Client: The target is an ABM domain-containing protein from Actinomycetes.

Target sequence: MSSGSGNMFSVYGQMTALPGRRDELIVLLLAGFRAGGDDSGLLHYSINTAFDDPDTIWLTQLWRDKDAHDETTRSERVAAVSRQVPPLLARQPDGAYGHTVHVGGRLTNG

Starting antibody Fv: VH: QVQLQESGAELMKPGASVKLSCKTSGYTDDAYIMEWLKQRPGHGLEWVGEIVPFLGTTKYNEKFKGRATFTADTSSNMAYMQLSSLTTEDSAIYYCARKEYVDDGPKEYWGQGTSVTVSS VL: DIVMTQSPSSLSVSAGEKVTLSCKSSQSRLNDYYANLALAWYQQKPGQAPKLLIYGASTRYSGVPDRFTGSGSGTDFTLTISSVQAEDLAVYYCQNQYGRTYTFGAGTKLELK

The two are predicted to dock like this:
């Protein structure tokens, strides 16, 4: 039996902030994740700074399923926060979605 | 009803260091940016830099890098700016400004300013 | 660092007049996806801290009356007050929020005659 996957759904995102606005982008993204609420179906996420580009971050997200992701991101409380993201970006975000087939490791401290 | 209270006026000698404080009260989010700004009489505003306490990161205007140091104590909702090697050009009002993000847009809160006077 | 040039340095108008304040940046930022949105306007009344009026070049901050309008792109930005009120007497600053150092213009002082 695979552990922790079932219908689990992964999101990988890359965002490049306007020069000098990376930390502001991170603060805004935290507000967006919090607006989704504790029962949104978001199981874990990480916000990561790139080693070789001071203005680039990437996100990993693990969701209970795609419907939970879609419902949460379409809700007005989350959408209202996420609409503030594009003004902080130097270019359109990039990313990928995936079906999660296995989750392992310690999720709190890595 | 977030309020920022800055420390009191400072009278300093050239060459000394000063440490200014900014306390946030009221409902607050722990993910915020604290900016510091300088305003000399007869001059405009000048951005000194910022700290993001949640991340432990700082960014400084190059004019102040090496002389300004930002710190924060999240358990007491305090932010600090230390400015060293003071000259008369550092005589100014210094503001702290706090930026947060909420569902109806950014929120920005300002202290009333701390007057620093540097004279021989 | 990006230099922000404001004009005029001061302006004296009658209540109810329309005024336009200019802010020009030393560098164009048109090649970046949202670089134009890193421009803010602040209002500062005597003895008070600055207050945010406009962010993202054209978005009004919460509670700012709709007589305040920000516009512009590239190097040229404006703040328009459609009908000046007595409480609008202040110094107005534009701020560049692009790059390593955020920079303010020298300000425009608005007075009633």
């Amino acid at each position: 039996m695979s552990s922790g996957s079932g219908n689990m759904f992964s999101v990988y995102g890359q965002m490049t902030a306007l020069p000098g606005r990376r930390d502001e982008l991170i603060v805004l993204l935290l507000a967006g994740f919090r607006a989704g609420g504790d029962d949104s179906g978001l199981l874990h996420y990480s916000i990561n700074t790139a080693f070789d580009d001071p203005d680039t971050i990437w996100l990993t997200q693990l969701w209970r399923d795609k419907d939970a992701h879609d419902e949460t991101t379409r809700s007005e409380r989350v959408a209202a926060v996420s609409r503030q993201v594009p003004p902080l970006l130097a270019r359109q975000p990039d990313g990928a979605y995936g079906h999660t087939v296995h989750v392992g490791g310690r999720l709190t401290n890595g | 009803q977030v309020q920022l209270q800055e420390s009191g006026a400072e009278l300093m000698k050239p060459g000394a260091s000063v440490k200014l404080s900014c306390k946030t009260s009221g409902y607050t989010d722990d993910a915020y940016i604290m900016e510091w700004l300088k305003q000399r009489p007869g001059h405009g505003l000048e951005w000194v830099g910022e700290i993001v306490p949640f991340l432990g990161t700082t960014k400084y205007n190059e004019k102040f890098k090496g002389r300004a140091t930002f710190t924060a104590d999240t358990s007491s909702n305090m932010a600090y700016m230390q400015l060293s090697s003071l000259t008369t050009e550092d005589s100014a009002i210094y503001y702290c400004a706090r930026k947060e993000y909420v569902d109806d847009g950014p929120k920005e809160y300002w202290g009333q300013g701390t007057s620093v006077t540097v004279s021989s | 660092d990006i230099v922000m040039t404001q004009s005029p340095s001061s302006l004296s108008v009658s209540a109810g007049e329309k005024v336009t304040l200019s802010c020009k940046s030393s560098q164009s930022r048109l090649n970046d996806y949202y670089a134009n949105l890193a421009l803010a306007w602040y209002q500062q009344k005597p003895g008070q801290a600055p207050k945010l009026l406009i962010y993202g070049a054209s978005t009004r901050y919460s509670g700012v009356p709709d007589r305040f309008t920000g516009s512009g792109s590239g190097t040229d930005f404006t703040l328009t007050i459609s009908s000046v009120q007595a409480e609008d007497l202040a110094v107005y600053y534009c701020q560049n929020q692009y790059g390593r150092t955020y920079t303010f213009g020298a300000g425009t002082k608005l007075e009633l005659k």

Consultant: All structures and binding effects here are computed rather than measured, and could be mistaken.

Client: Numbering each chain sequentially, with H: for heavy, L: for light and no prefix for the target, what does H:T57S + H:D103Q + H:G105L + L:Y34L do to binding?

Consultant: Predicted binding becomes much weaker. In the starting design, H:T57 hydrogen-bonds to D23 and L:Y34 rests against P86 and L89, while H:D103 and H:G105 only graze the target. The variant cannot be placed reliably, so the cause is unclear. The start remains the baseline.

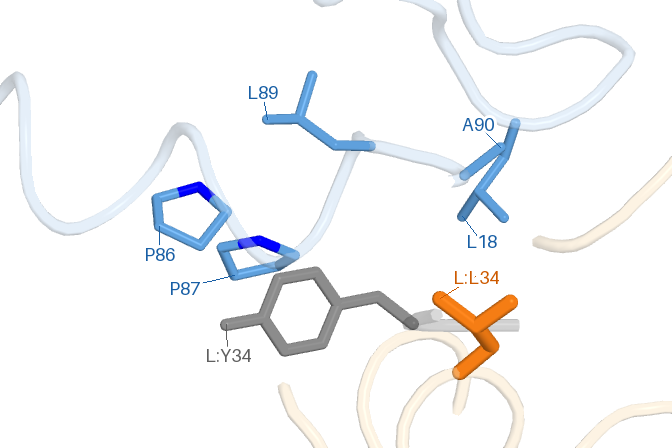
L:Y34L near P86, P87 and L89, with the old side chain gray, the new one orange and target residues blue. Only one of the repeated predictions is pictured each time, with dashes for its possible hydrogen bonds; a bond that most other predictions lack is treated as absent in the text.

Client: Does H:D103E + L:Y102F compromise binding relative to the baseline?

Consultant: No, it is a predicted improvement and becomes the baseline. The longer glutamate forms a salt bridge with R77, which aspartate only brushed. L:F102 gives up tyrosine's hydrogen bond to the G20 backbone and most of its contact with R21. The salt bridge is the likelier source of the gain, though neither mutation appears alone.

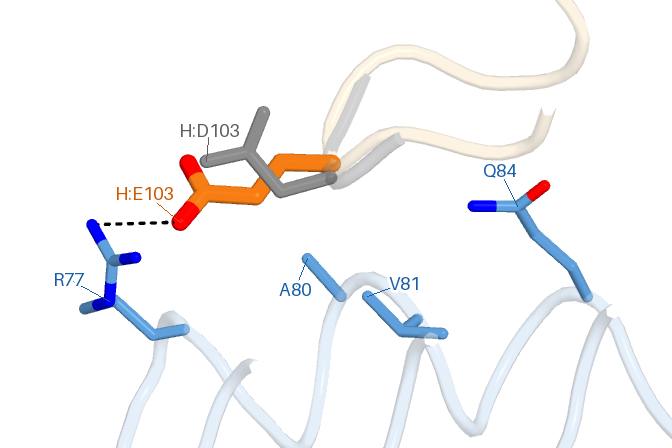
H:D103E beside R77, A80, V81 and Q84.

Client: Is H:I33A + H:F54Y + H:T57L + H:Y101D predicted to be the better binder?

Consultant: No, it is predicted to be far worse, with no dependable bound structure. H:I33 lay against E24, H:F54 against L30, H:T57 hydrogen-bonded to D23, and H:Y101 to E24 while covering L28. Aspartate near the acidic E24 could be repelled, but the whole patch changes at once.

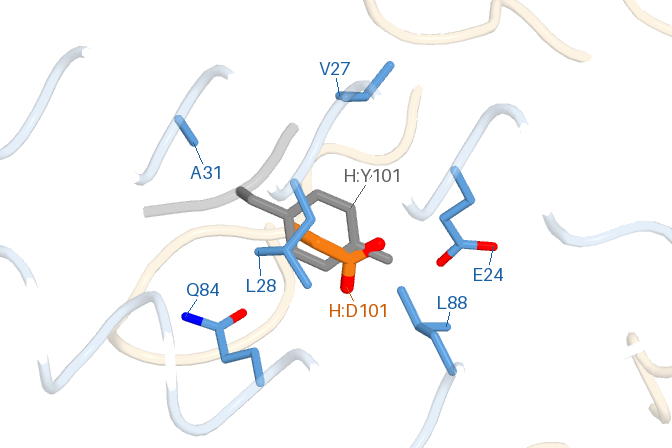
H:Y101D laid onto the earlier design's pose, near E24, V27 and L28.

Client: How does H:V102T + L:Y34N alter the interaction?

Consultant: The modelled interaction is enhanced, and both mutations carry forward. H:T102 keeps valine's backbone hydrogen bond to Q84. In CDR-L1, tyrosine leaned on L18, P86, P87 and L89; asparagine still touches P87 and hydrogen-bonds to the backbone of P86 and L89. A small amide plausibly suits this loop's exposed backbone.

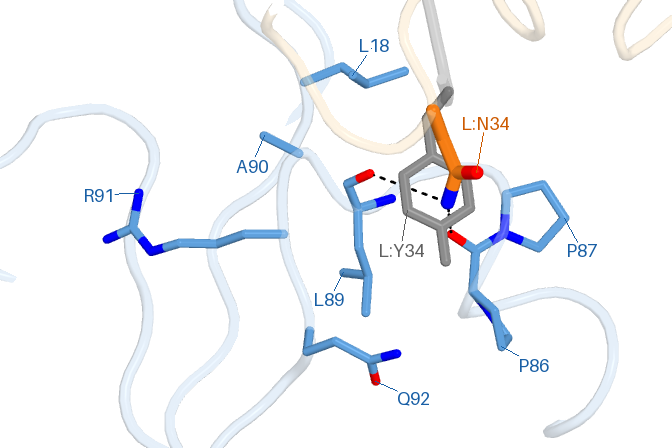
L:Y34N next to P86, P87 and L89.

Client: What consequence does H:F54I + L:R29L + L:N36A + L:A38L have?

Consultant: Binding is expected to strengthen, making this the baseline. L:A36 settles against P87, where asparagine had no lasting contact, and H:I54 takes over phenylalanine's contact with L30. L:L29 stays off the target and L:L38 only skims it. The added nonpolar contact may help, even as H:K99 loses its salt bridge to E24, but no mutation can be singled out.

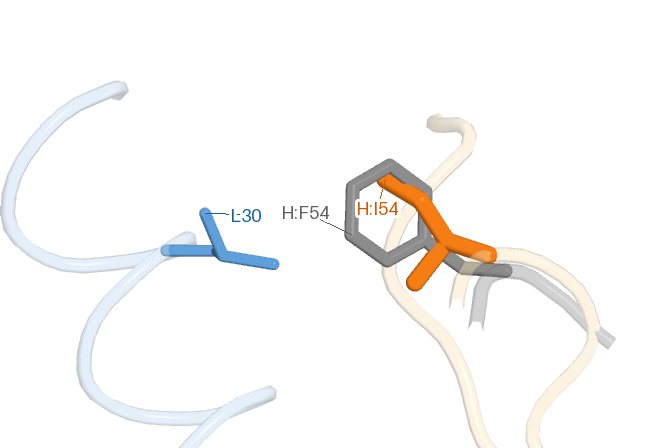
H:F54I beside L30.

Client: Does H:T57W + L:N34F compromise binding?

Consultant: Yes, the prediction is weaker binding, so the baseline holds. H:W57 spreads over R22, D23, I26 and T49 but loses threonine's hydrogen bond to D23. L:F34 likewise reaches L89, R91 and Q92 but loses the bond to the P86 backbone. Broader contact apparently fails to repay those polar bonds.

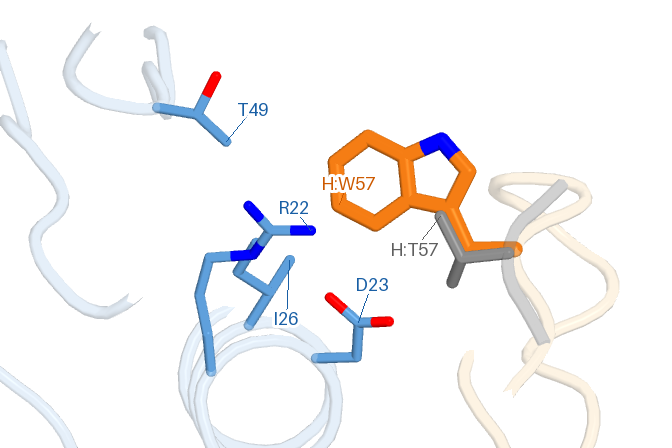
H:T57W among R22, D23, I26 and T49.

Client: Is H:D104E + L:R100V predicted to bind better?

Consultant: No, it is predicted to be comparable and is not kept. Neither acid at H:104 engages the target steadily, and valine sits against P19 as arginine did, suggesting that this contact needs no charge. Elsewhere, H:K99 regains its salt bridge to E24 while L:N34 loses its bond to P86.

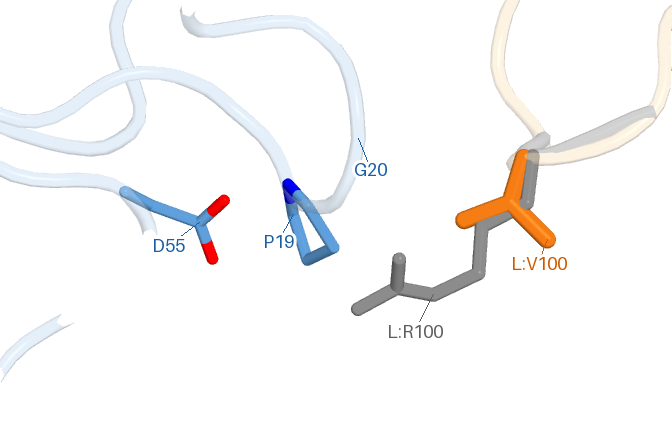
L:R100V near P19, G20 and D55.

Client: How does H:D29N + H:V52E + H:E103R + H:G105D alter the interaction?

Consultant: The computed interaction is greatly diminished. H:D29's salt bridge to R34 disappears, as does H:E103's to R77, where arginine now faces a like charge. H:E52 brings an acid to V27, formerly met by valine, and up against the acidic D23. H:D105 stays peripheral. Mismatched charges are a reasonable explanation.

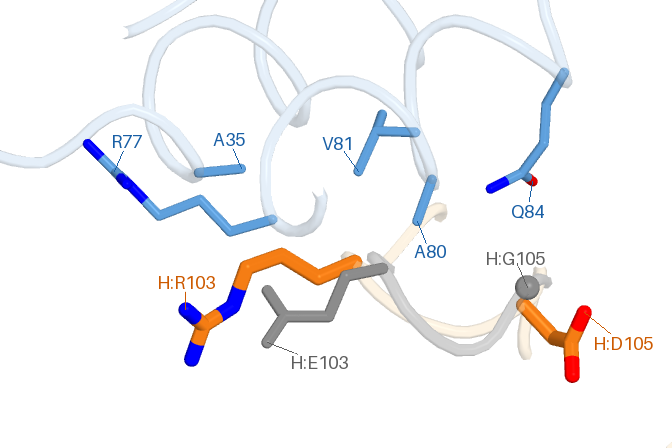
H:E103R + H:G105D near R77, A80, V81 and Q84.

Client: What does H:Y32V + H:K59T + H:Y101W + H:P106Q do to binding?

Consultant: Predicted binding weakens. H:T59 loses lysine's hydrogen bond to the G20 backbone. H:W101 still covers E24, V27 and L28 and reaches Q84, but no longer hydrogen-bonds to E24. The other two positions remain marginal. H:I54 also leaves L30, and H:D30 replaces H:D29 at R34, so the larger ring may shift the fit.

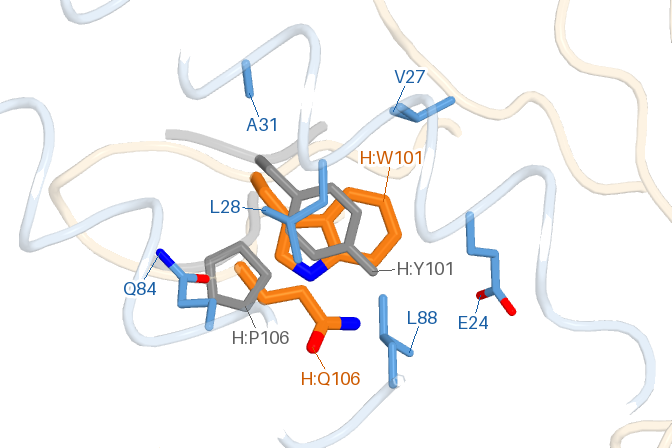
H:Y101W + H:P106Q near E24, V27, L28 and Q84.

Client: Does H:Y101L + L:Y33D + L:A36P + L:Y98W compromise binding?

Consultant: Yes, severely, according to the prediction. H:L101 retains V27 and L28 but lets go of E24. L:Y33 lay along L89, A90, R91 and Q92, whereas aspartate makes no lasting contact. L:P36 and L:W98 keep their predecessors' contacts with P87 and L18, so suspicion falls on the replacements at H:101 and L:33.

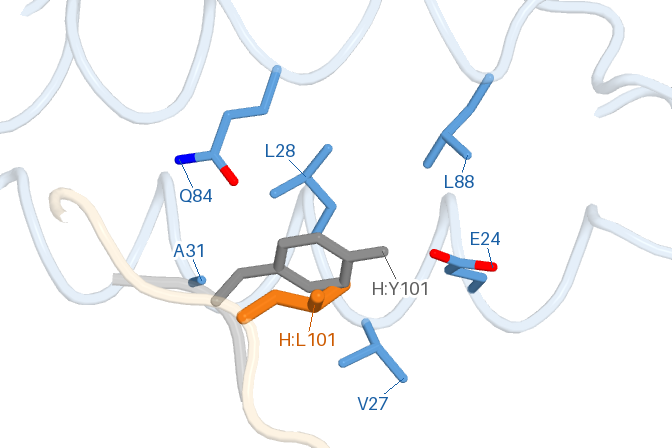
H:Y101L near E24, V27 and L28.

Client: Is H:D29Y + H:L55Y + H:Y101L + H:G105S predicted to be the better binder?

Consultant: No, it is predicted to be much worse, and its placement is too uncertain to read contacts from. The mutations remove the acid paired with R34, the leucine against D23 and I26, and the ring over E24, V27 and L28. H:G105 was only at the fringe.

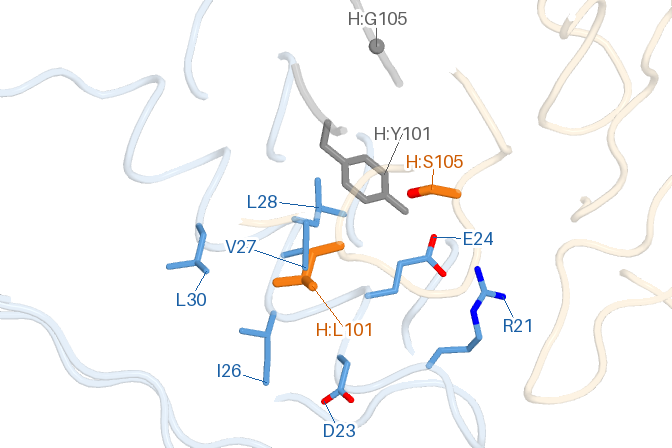
H:Y101L + H:G105S laid onto the earlier design's pose, with E24, V27 and L28 among the target residues shown.

Client: How does H:D29N + H:I33V + H:Y101F + L:Y33N alter the interaction?

Consultant: Its predicted strength is about the same, and the baseline stays. H:N29 touches R34 without a salt bridge, and H:V33 withdraws from E24 and largely from V27. H:F101 loses E24 but keeps V27 and L28, adding a backbone hydrogen bond to R34. L:N33 holds A90 and R91 and bonds to the Q92 backbone. Unless these gains mask the losses, neither the R34 salt bridge nor the H:Y101 hydroxyl seems essential.

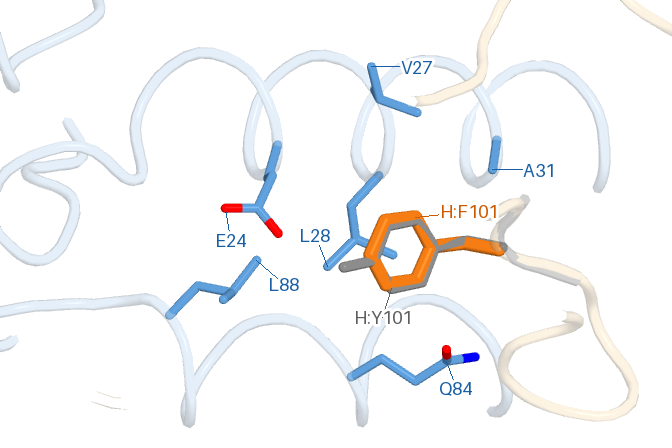
H:Y101F near E24, V27 and L28.

Client: What consequence does H:Y101L + L:N31E + L:Y33D + L:F102D have?

Consultant: Binding is expected to weaken. L:N31 touched L18 and hydrogen-bonded to the backbone of P87 and L89; glutamate, lacking an amide donor, disengages, as does L:D33. H:L101 meets E24, V27 and L28 without a hydrogen bond. L:D102 turns phenylalanine's contact with R21 into a salt bridge, apparently too little compensation.

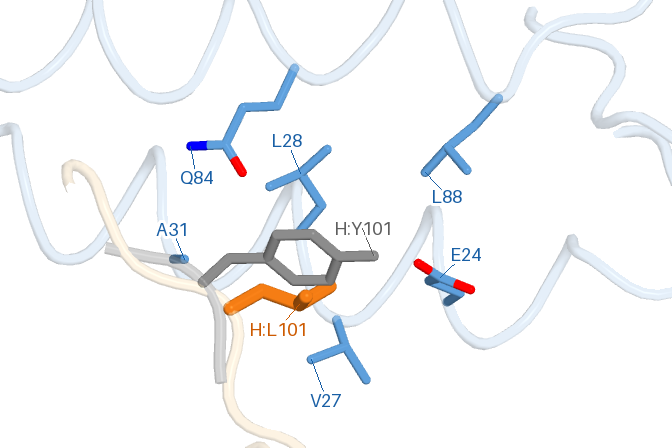
H:Y101L beside E24, V27 and L28.

Client: Does H:I33N + H:L55N + H:G105E + L:Y33Q compromise binding?

Consultant: Yes, the predicted loss is large. H:N33 hardly reaches E24 and V27, and H:N55 leaves I26 and only brushes D23. L:Q33 keeps A90 and R91 but drops L89 and Q92, while H:E105 remains marginal. Polar side chains probably serve this helix's greasy face poorly, and H:I54 also slips off L30.

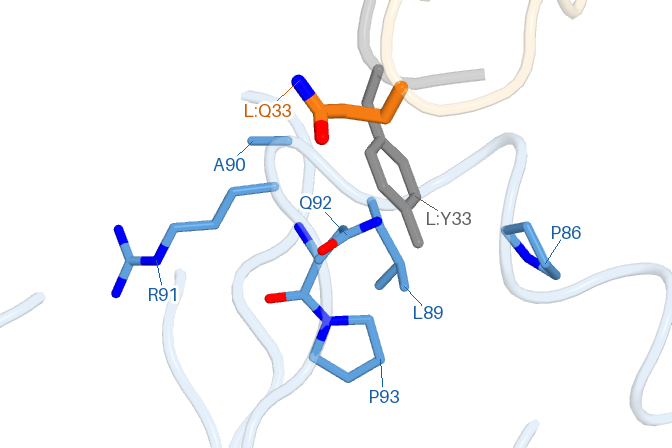
L:Y33Q near L89, A90, R91 and Q92.

Client: Which design comes out best?

Consultant: The baseline from step five, carrying H:F54I + H:V102T + H:D103E + L:R29L + L:Y34N + L:N36A + L:A38L + L:Y102F. It is predicted to bind far better than the start, with a confidently modelled interface.

Final sequence: VH: QVQLQESGAELMKPGASVKLSCKTSGYTDDAYIMEWLKQRPGHGLEWVGEIVPILGTTKYNEKFKGRATFTADTSSNMAYMQLSSLTTEDSAIYYCARKEYTEDGPKEYWGQGTSVTVSS VL: DIVMTQSPSSLSVSAGEKVTLSCKSSQSLLNDYNAALLLAWYQQKPGQAPKLLIYGASTRYSGVPDRFTGSGSGTDFTLTISSVQAEDLAVYYCQNQYGRTFTFGAGTKLELK

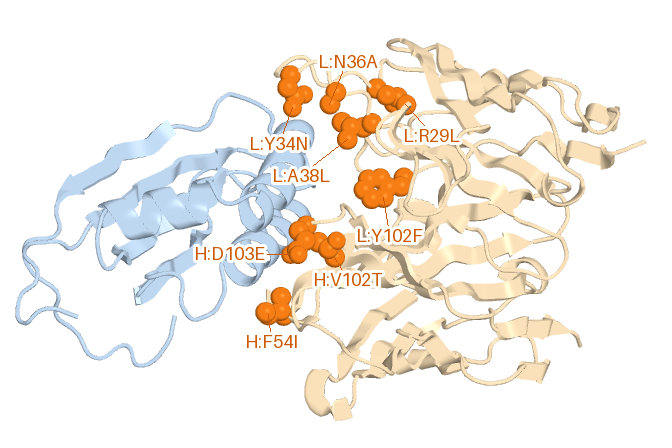
The final complex, with the target pale blue, the binder pale orange and side chains that differ from the start as orange spheres.

Client: What does this target want from a binder?

Consultant: The predictions favor nonpolar side chains at H:33, H:52, H:54 and H:55 against I26, V27 and L30, with tyrosine or perhaps phenylalanine at H:101 over V27 and L28. Around that patch, they favor hydrogen bonds from H:T57 to D23 and H:K59 to G20, glutamate at H:103 for R77 and, less strictly, aspartate at H:29 for R34.

Along the target's P86 to Q92 stretch, they favor asparagines at L:31 and L:34 to bond with the backbone, alanine at L:36 against P87, and tyrosine or perhaps asparagine at L:33.

They disfavor acids at L:31, L:33 and H:52, arginine at H:103, polar residues at H:33 and H:55, bulky replacements at H:57 and L:34, and leucine, aspartate or tryptophan at H:101. Every mutation comes in a group, so each of these preferences is an inference.